# Mutations in an Antibody Fv Directed at PqqD

The target was PqqD, the pyrroloquinoline quinone biosynthesis peptide chaperone from Alphaproteobacteria.

Target sequence: MSAVPRFKRGVKFRFDTVRDVWIILAPEKLFMPDEIAVEILKLVDGARTTDSIVDDLACRFDAPRETIANDVVAVLEDLSLRGAIQL

Starting Fv, with VH and VL each numbered sequentially: VH: EVQLVESGGGLVKPGGSLRLSCAASGFTFSLSIMHWVRQAPGKGLEWVSSITSVAGSTYYADSVKGRFTISRDNSGNSLFLQMNSLRVEDTAVYYCARKPRFVVELTPDDNFFNWGQGTLVTVSS VL: QSVLTQTPSASGTPGQRVTISCSGSRSNRGYLSVYWFQQFPGAAPQLLIYRNKIRPSGVPARFSGSKSDTSASLAISGLRSEDEAHYYCAAYDISRSEFVFGGGTKVTVL

Predicted starting complex, target first:
């Protein structure tokens, strides 16, 4: 969990004021993450390690670290396979 | 279209066991968080259990912890609930439910939550 | 365990606006977004609202959702007899890793 995730070139994660939700804007498609994935993606800054993201979320939500780690890894791996995030 | 079809409900005596199944289609099953939700006759909805997509982490309501086991077979697009040591208060319709992690525009599936039709479990002497 | 509180019933005549509230026993910090489900007698629940206020395809515009720091609301404008059903709010409690339902509100059309 030492990887430093970052959004790939041409991919934006932003709040869409028209839809009033966070979105991932990729070259040919738009993803709307669920509420858990949004909180993970807010911490993807190209500087935080995956482990640091897990620690932050587990602390903020007072949640079991293993549960948060499984969710974080699953979200980041899915988005890597979809070409949105570089690990 | 998303379809979730529950089966395995029936009548069982207290202390008995049942195994519920949910056959899934119309979405990438392995990437969805899956849930069991139950509803006792004349009562509201109660979350029972969840299983995550990749690692298969499992979560249970306190009322069923230690007695129920959720599992999934991603190659067979199936969700299961093994219910042991059944009690009268477990009598309910049991629903299979799907919560996707991402909704992709330009696909037919734009919902963040889908339900099956339910299967009735009756625990009675 | 976390609890979402709804009043048990609400009523109105055709054409009226009915509002259903949903509040948590804790601050909304643990509930990132709210879902609303509609359930007709003898049928499975159906998704009505997700992400506090977004309607999936096929849900009429007369259904609207909102959320504040302390509560969430579902409004039904232009009430119709076919809206008579039970309505449940729900949320995911990330700190407990559980999905939580409100107790439900029976809407009666007079």
């Amino acid at each position: 969990m030492s990887a430093v995730p970052r959004f790939k070139r041409g991919v934006k994660f932003r709040f869409d004021t028209v839809r009033d939700v966070w979105i991932i804007l990729a070259p040919e498609k738009l993803f709307m993450p669920d509420e858990i994935a949004v909180e993970i993606l807010k911490l993807v800054d190209g500087a935080r390690t995956t482990d640091s993201i897990v620690d932050d979320l587990a602390c903020r939500f007072d949640a079991p670290r293993e549960t948060i780690a499984n969710d974080v890894v699953a979200v980041l791996e899915d988005l890597s396979l979809r070409g949105a995030i570089q690990l | 279209e998303v379809q979730l079809v529950e089966s395995g409900g029936g009548l069982v005596k207290p202390g008995g066991s049942l195994r519920l199944s949910c056959a899934a289609s119309g979405f990438t099953f392995s990437l969805s968080i899956m849930h069991w939700v139950r509803q006792a006759p004349g009562k509201g909805l109660e979350w029972v259990s969840s299983i995550t997509s990749v690692a298969g982490s499992t979560y249970y309501a306190d009322s069923v912890k230690g007695r129920f086991t959720i599992s999934r077979d991603n190659s067979g697009n199936s969700l299961f609930l093994q219910m042991n040591s059944l009690r009268v208060e477990d009598t309910a319709v049991y629903y299979c439910a799907r919560k996707p992690r991402f909704v992709v525009e330009l696909t037919p599936d734009d919902n963040f939550f889908n339900w099956g039709q339910g299967t009735l479990v009756t625990v009675s002497s | 365990q976390s609890v979402l509180t709804q009043t048990p019933s609400a009523s109105g005549t055709p054409g009226q606006r009915v509002t259903i509230s949903c509040s948590g026993s804790r601050s909304n910090r643990g509930y990132l977004s709210v879902y609303w489900f509609q359930q007709f007698p003898g049928a499975a629940p159906q998704l009505l609202i997700y992400r506090n206020k977004i309607r999936p395809s096929g849900v009429p515009a007369r259904f609207s959702g909102s959320k504040s720091d302390t509560s969430a609301s579902l409004a039904i404008s232009g009430l119709r007899s076919e809206d008579e059903a039970h309505y449940y709010c729900a949320a995911y409690d990330i700190s407990r890793s559980e999905f939580v339902f409100g107790g439900g509100t029976k809407v009666t059309v007079l």

All structures and effects on binding were computed rather than measured.

## Round 1: VH threonine 28 to proline

When proline was introduced, the predicted complex was tighter, and this variant became the baseline. Neither residue made steady contact with the target from this position in CDR-H1, so the contacts did not explain the gain.

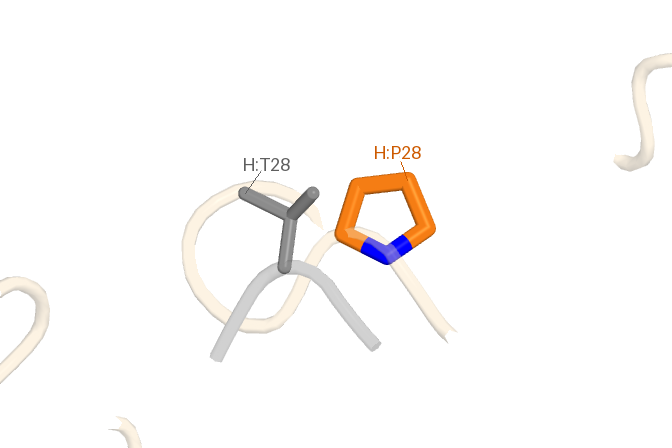
VH threonine 28 to proline, with the old side chain gray and the new one orange; target residues, blue in close-ups, are too distant to appear. Throughout, dashed lines are the polar contacts of just the one model drawn; the discussion ignores those that don't recur across predictions.

## Round 2: VH leucine 31 to valine, phenylalanine 102 to isoleucine and leucine 106 to aspartate

Predicted binding was better than the baseline's, and all three mutations were carried forward. VH Val31 packed against target Glu77, Asp78 and Leu81, where leucine had only grazed the helix. In CDR-H3, Ile102 kept target Pro33 and Leu79, gave up Ile24, Ala37 and Asp78, and gained Phe31 and a backbone hydrogen bond to Arg82. VH Asp106 lost leucine's packing on target Arg19, Leu30 and Met32. This round alone could not apportion the credit.

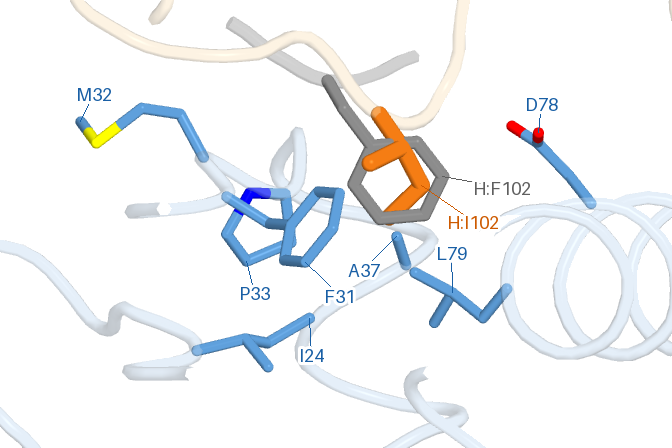
VH phenylalanine 102 to isoleucine, with target Ile24, Phe31, Pro33 and Leu79.

## Round 3: VH valine 104 to histidine and aspartate 109 to tyrosine; VL serine 95 to threonine

In this variant, predicted recognition was far poorer than in the baseline. VH His104 kept target Phe31 but lost Lys29, and VH Tyr109 forfeited a salt bridge to target Arg82. These losses may have outweighed a new hydrogen bond from VL Thr95 to the backbone of target Phe61.

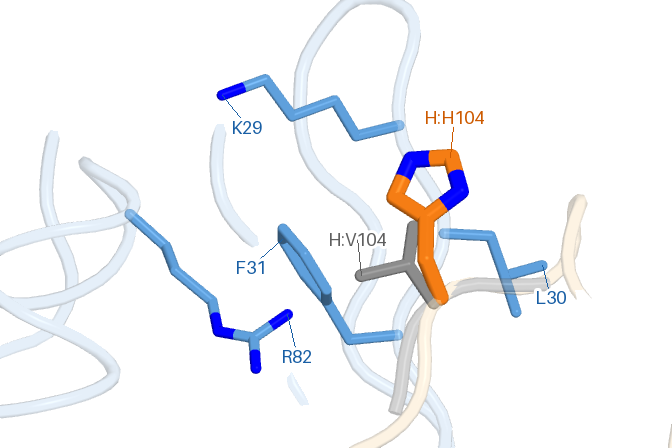
VH valine 104 to histidine, with target Lys29, Leu30, Phe31 and Arg82.

## Round 4: VH isoleucine 33 to tyrosine, threonine 52 to arginine and valine 103 to leucine

Together, these mutations disfavored modelled binding. VH Arg52 traded packing on target Asn70 for a salt bridge to Asp71, while VH Tyr33 loosened its contact with target Ala74. VH Leu103 preserved the backbone hydrogen bond to target Met32 but not the packing. All three larger side chains lost close packing, suggesting a poorer fit.

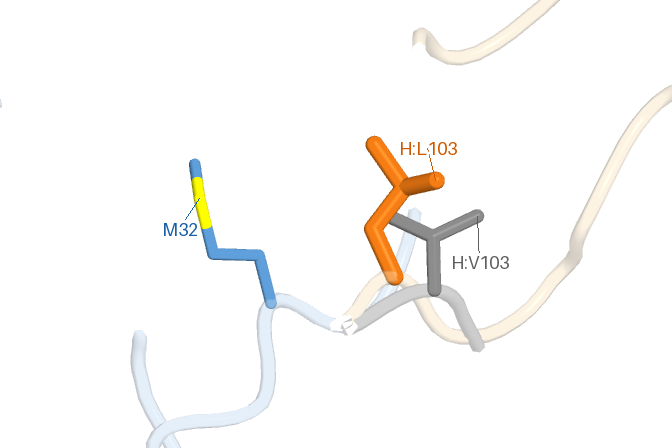
VH valine 103 to leucine, with target Met32.

## Round 5: VH isoleucine 102 to phenylalanine

This reversion looked like a step backward in the prediction. The ring regained target Ile24, Ala37 and Asp78 but surrendered Phe31 and the hydrogen bond to Arg82. Both side chains are hydrophobic, so the preference for isoleucine probably reflected shape.

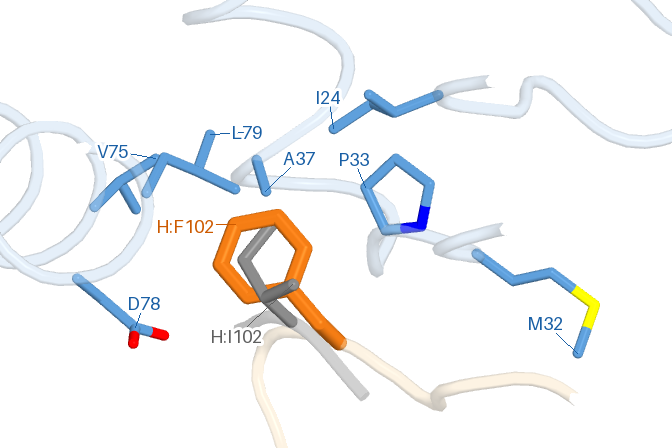
VH isoleucine 102 to phenylalanine, with target Ile24, Pro33, Ala37, Asp78 and Leu79.

## Round 6: VL serine 97 to asparagine

With asparagine in place, the computed complex was about as tight as before, and the baseline stood. This CDR-L3 residue packed against target Thr67, which serine had only brushed, but the closer contact brought no evident benefit.

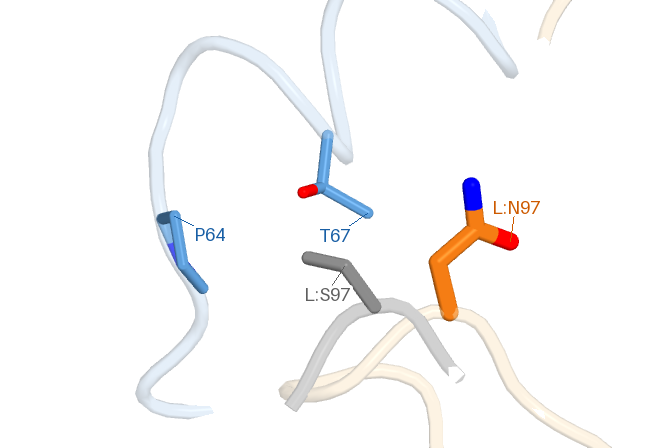
VL serine 97 to asparagine, with target Pro64 and Thr67.

## Round 7: VH arginine 101 to glycine and phenylalanine 112 to valine; VL serine 95 to alanine

Binding was predicted to be far worse than the baseline's. VH Arg101 had formed salt bridges with target Asp34 and Asp71, a backbone hydrogen bond with Asp34, and packing on Ile36 and Val75. Glycine kept only a glancing contact. VH Val112 lost the ring's packing on target Met32, Pro33 and Asp34, while VL position 95 remained peripheral. The two CDR-H3 losses were the likely cause.

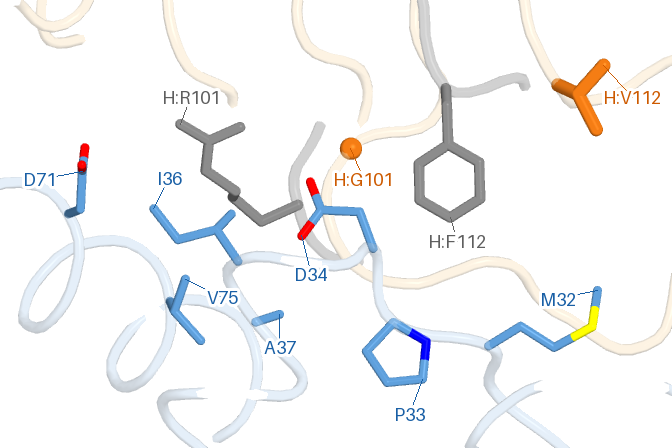
VH arginine 101 to glycine and phenylalanine 112 to valine, with target Met32, Pro33, Asp34 and Asp71.

## Round 8: VL tyrosine 92 to leucine

In the leucine variant, modelled recognition roughly equalled that of the baseline, which was retained. A faint contact with target Asp71 gave way to packing on Ile36, while VL Ile94 lost target Ile68. The changes may have cancelled out.

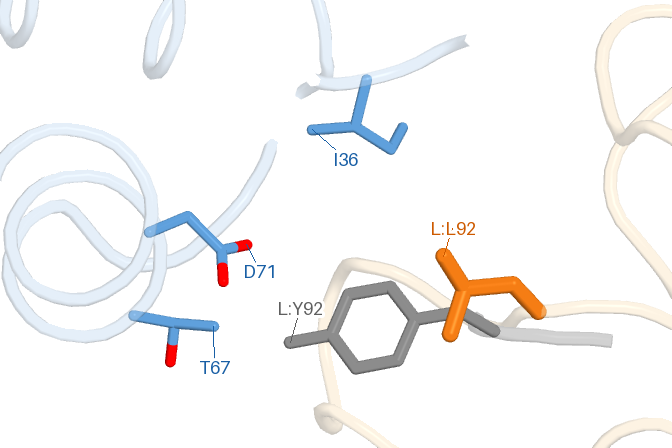
VL tyrosine 92 to leucine, with target Ile36, Thr67 and Asp71.

## Round 9: VL serine 97 to tyrosine

Tyrosine at this position disfavored predicted binding. Where serine had scarcely reached target Thr67, the ring packed on Ile36, Ala63 and Asp71 and hydrogen-bonded to Asp71. These added contacts did not explain the decline, though the tolerance of asparagine suggested a limit on size.

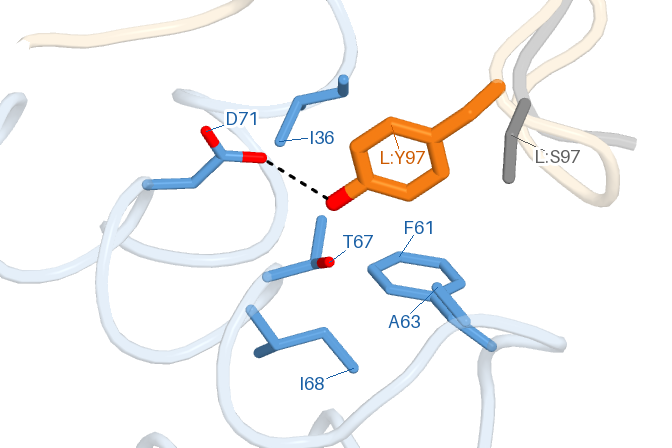
VL serine 97 to tyrosine, with target Ile36, Ala63 and Asp71 and the old binder overlaid on the new pose.

## Round 10: VH alanine 55 to lysine

In the model, this mutation made little difference, and it was not kept. Both CDR-H2 residues merely skimmed target Asn70, and the added positive charge found no acidic partner.

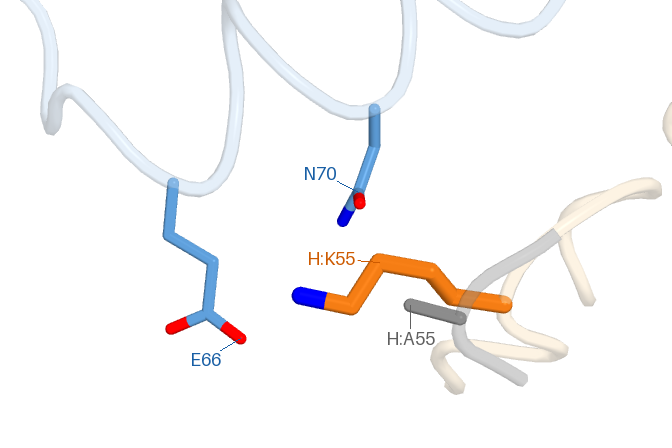
VH alanine 55 to lysine, with target Glu66 and Asn70.

## Round 11: VH serine 57 to glycine

When glycine was introduced, the predicted complex tightened, giving a new baseline. Serine's hydrogen bond to target Glu66 disappeared, leaving a light touch on Asn70, but nearby VH Val54 gained packing on target Asn70. Glycine may have let CDR-H2 settle differently against the helix. Contacts of VH Pro28 with target Arg82, VH Val31 with target Glu77 and VH Thr52 with target Asn70 also vanished. They had done so in both poorer and neutral variants, and so seemed dispensable.

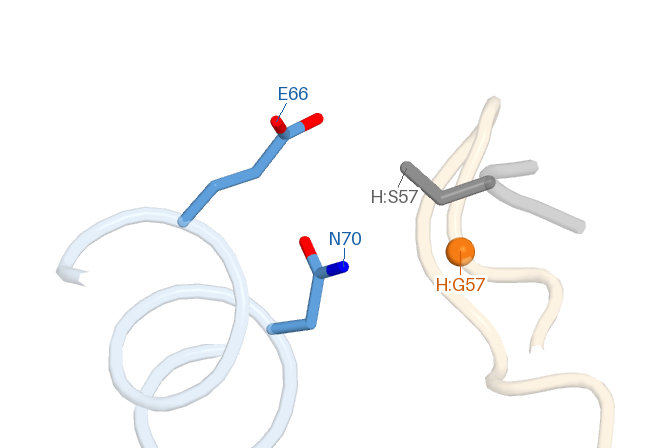
VH serine 57 to glycine, with target Glu66 and Asn70.

## Round 12: VH isoleucine 102 to phenylalanine

Expected binding after this reversion was far worse than that of the new baseline. Phenylalanine again exchanged target Phe31 and Arg82 for Ile24, Ala37 and Asp78, and neighboring VH Arg101 lost packing on target Asp34. Isoleucine was thus preferred in two backgrounds.

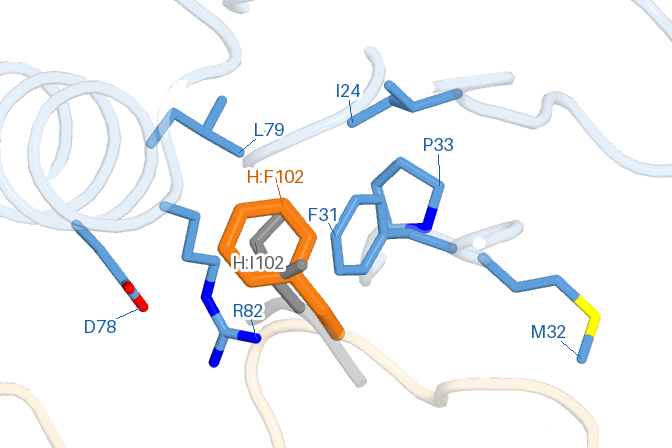
VH isoleucine 102 to phenylalanine, with target Ile24, Phe31, Pro33, Leu79 and Arg82.

## Round 13: VH glycine 57 to arginine and aspartate 109 to phenylalanine; VL serine 33 to glycine

In this variant, computed recognition fell far below the baseline. VH Arg57 gained a salt bridge to target Glu66, but VH Val54 and Tyr59 lost their hold on target Asn70. VL Gly33 gave up a hydrogen bond and packing with target Glu35, and VH Phe109 lost a marginal contact with target Arg82. The losses at Asn70 and Glu35 were both plausible causes.

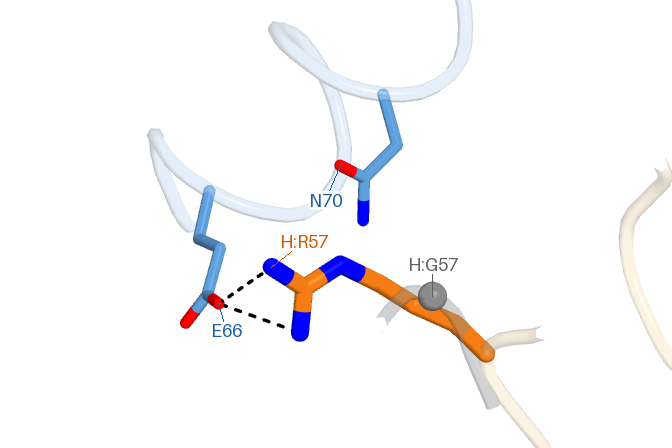
VH glycine 57 to arginine, with target Glu66 and Asn70.

## Round 14: VH valine 54 to tyrosine; VL isoleucine 94 to valine and serine 97 to asparagine

These mutations strongly disfavored predicted binding. VH Tyr54 lost valine's packing on target Asn70 and Val73. The shorter VL Val94 kept target Phe61 and gained Glu35, but no longer reached Ile36 or Ile68. VL Asn97 made little contact and had been neutral alone, so suspicion fell on the other two.

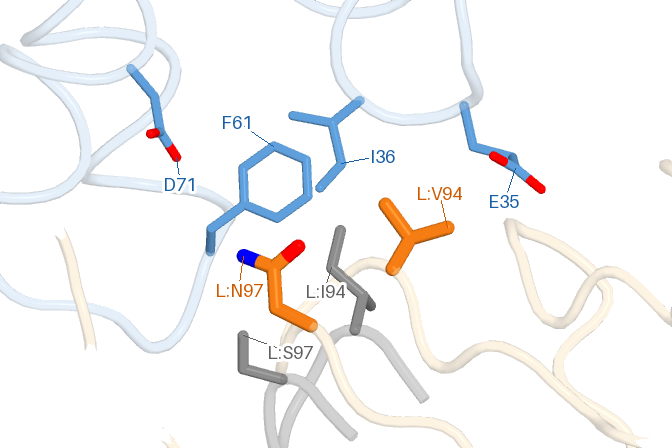
VL isoleucine 94 to valine and serine 97 to asparagine, with target Glu35, Ile36 and Phe61 and the old binder overlaid on the new pose.

## Round 15: VH tyrosine 59 to glutamine, valine 104 to tyrosine and phenylalanine 112 to lysine

The triple mutant looked like a large setback in the model. VH Gln59 lost packing on target Thr67 and a hydrogen bond to Asn70, and VH Lys112 abandoned target Met32, Pro33 and Asp34. VH Tyr104 retained target Lys29 and Phe31, making the loss of the two original aromatic rings the likelier explanation.

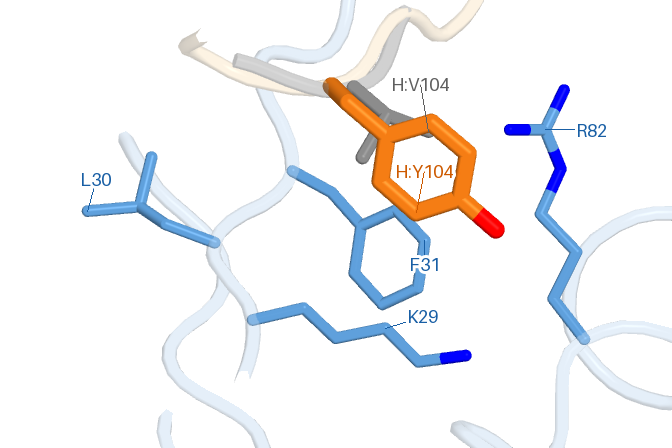
VH valine 104 to tyrosine, with target Lys29, Leu30, Phe31 and Arg82.

## Round 16: VH arginine 101 to glycine

When glycine alone was introduced, the predicted complex was far weaker. The salt bridges to target Asp34 and Asp71 disappeared, along with the backbone hydrogen bond and packing. The pose shifted, and VH Val54 lost target Asn70 and Val73. The arginine apparently anchored the wider interface.

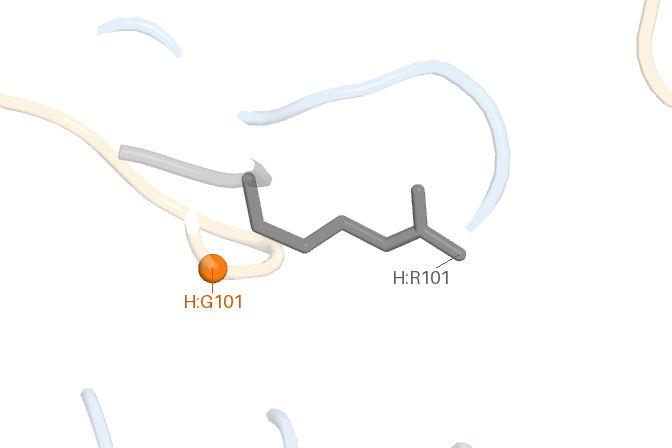
VH arginine 101 to glycine, with the old binder overlaid on the new pose and no target residue near enough to draw.

## Round 17: VH glycine 57 to isoleucine, arginine 101 to lysine and isoleucine 102 to leucine

Modelled binding was far worse than the baseline's. VH Lys101 kept the backbone hydrogen bond to target Asp34 but formed a salt bridge only with Asp71, perhaps because an amine cannot span two carboxylates as readily as a guanidinium group. VH Leu102 lost target Phe31 and Arg82, as phenylalanine had. VH Ile57 packed on target Glu66, while VH Val54 and Tyr59 again released target Asn70. No single mutation could be blamed.

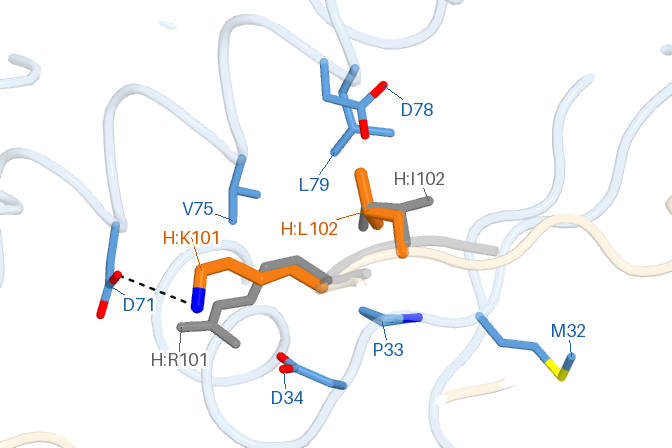
VH arginine 101 to lysine and isoleucine 102 to leucine, with target Pro33, Asp34, Asp71 and Leu79.

## Round 18: VH arginine 101 to proline and isoleucine 102 to phenylalanine; VL isoleucine 94 to proline

In this variant, predicted recognition was far poorer than in the baseline. VH Pro101 made no steady contact, and the pose shifted. VH Phe102 took the arginine's place against target Asp34, Ile36, Asp71 and Val75, but had no charge to offer the aspartates. VH Val103 moved onto target Phe31, Pro33 and Leu79 and lost its backbone bond to Met32, suggesting that the loop had slipped by one residue. VL Pro94 lost target Ile68.

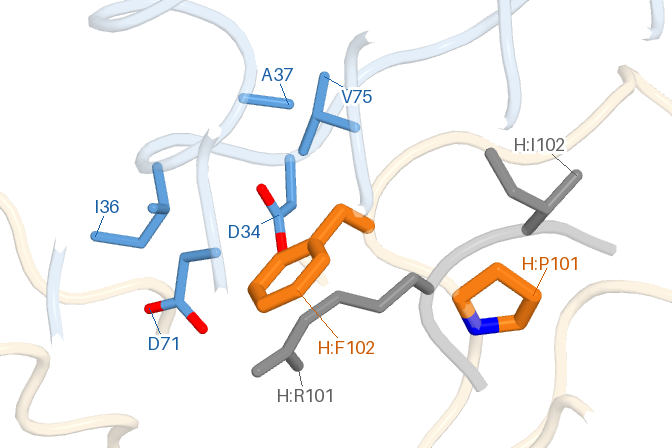
VH arginine 101 to proline and isoleucine 102 to phenylalanine, with target Asp34, Ile36, Asp71 and Val75 and the old binder overlaid on the new pose.

## What PqqD asks of a binder

The best design came from round 11. It carried VH Pro28, Val31, Gly57, Ile102 and Asp106 with an unchanged VL. Its interface was modelled with confidence, and its predicted binding was far better than that of the starting Fv.

Final sequence: VH: EVQLVESGGGLVKPGGSLRLSCAASGFPFSVSIMHWVRQAPGKGLEWVSSITSVAGGTYYADSVKGRFTISRDNSGNSLFLQMNSLRVEDTAVYYCARKPRIVVEDTPDDNFFNWGQGTLVTVSS VL: QSVLTQTPSASGTPGQRVTISCSGSRSNRGYLSVYWFQQFPGAAPQLLIYRNKIRPSGVPARFSGSKSDTSASLAISGLRSEDEAHYYCAAYDISRSEFVFGGGTKVTVL

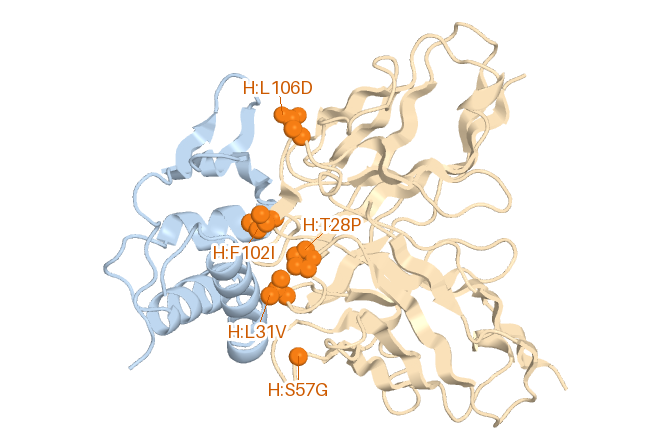
The final complex, with the target pale blue, the binder pale orange and the side chains that differ from the start as orange spheres.

The predictions favored a CDR-H3 laid along target Leu30 to Asp34, held by backbone hydrogen bonds from VH Arg101, Val103 and Glu105. Single mutations supported three choices: arginine at VH 101, bridging target Asp34 and Asp71; isoleucine at VH 102, fitted against target Phe31, Pro33, Leu79 and Arg82; and glycine at VH 57, beside target Asn70.

Combined mutations pointed less firmly to aromatic rings at VH 59 and 112, compact hydrophobic residues at VH 31 and 54, isoleucine at VL 94 against target Ile36, Phe61 and Ile68, and a hydrogen-bond donor at VL 33 for target Glu35. VH 55 and VL 92 each tolerated the one substitution tried.

The predictions argued against removing the arginine anchor, placing phenylalanine at VH 102 or tyrosine at VL 97, and probably against crowding CDR-H2 with large side chains. Additional contacts, even salt bridges, were no guarantee of a better design.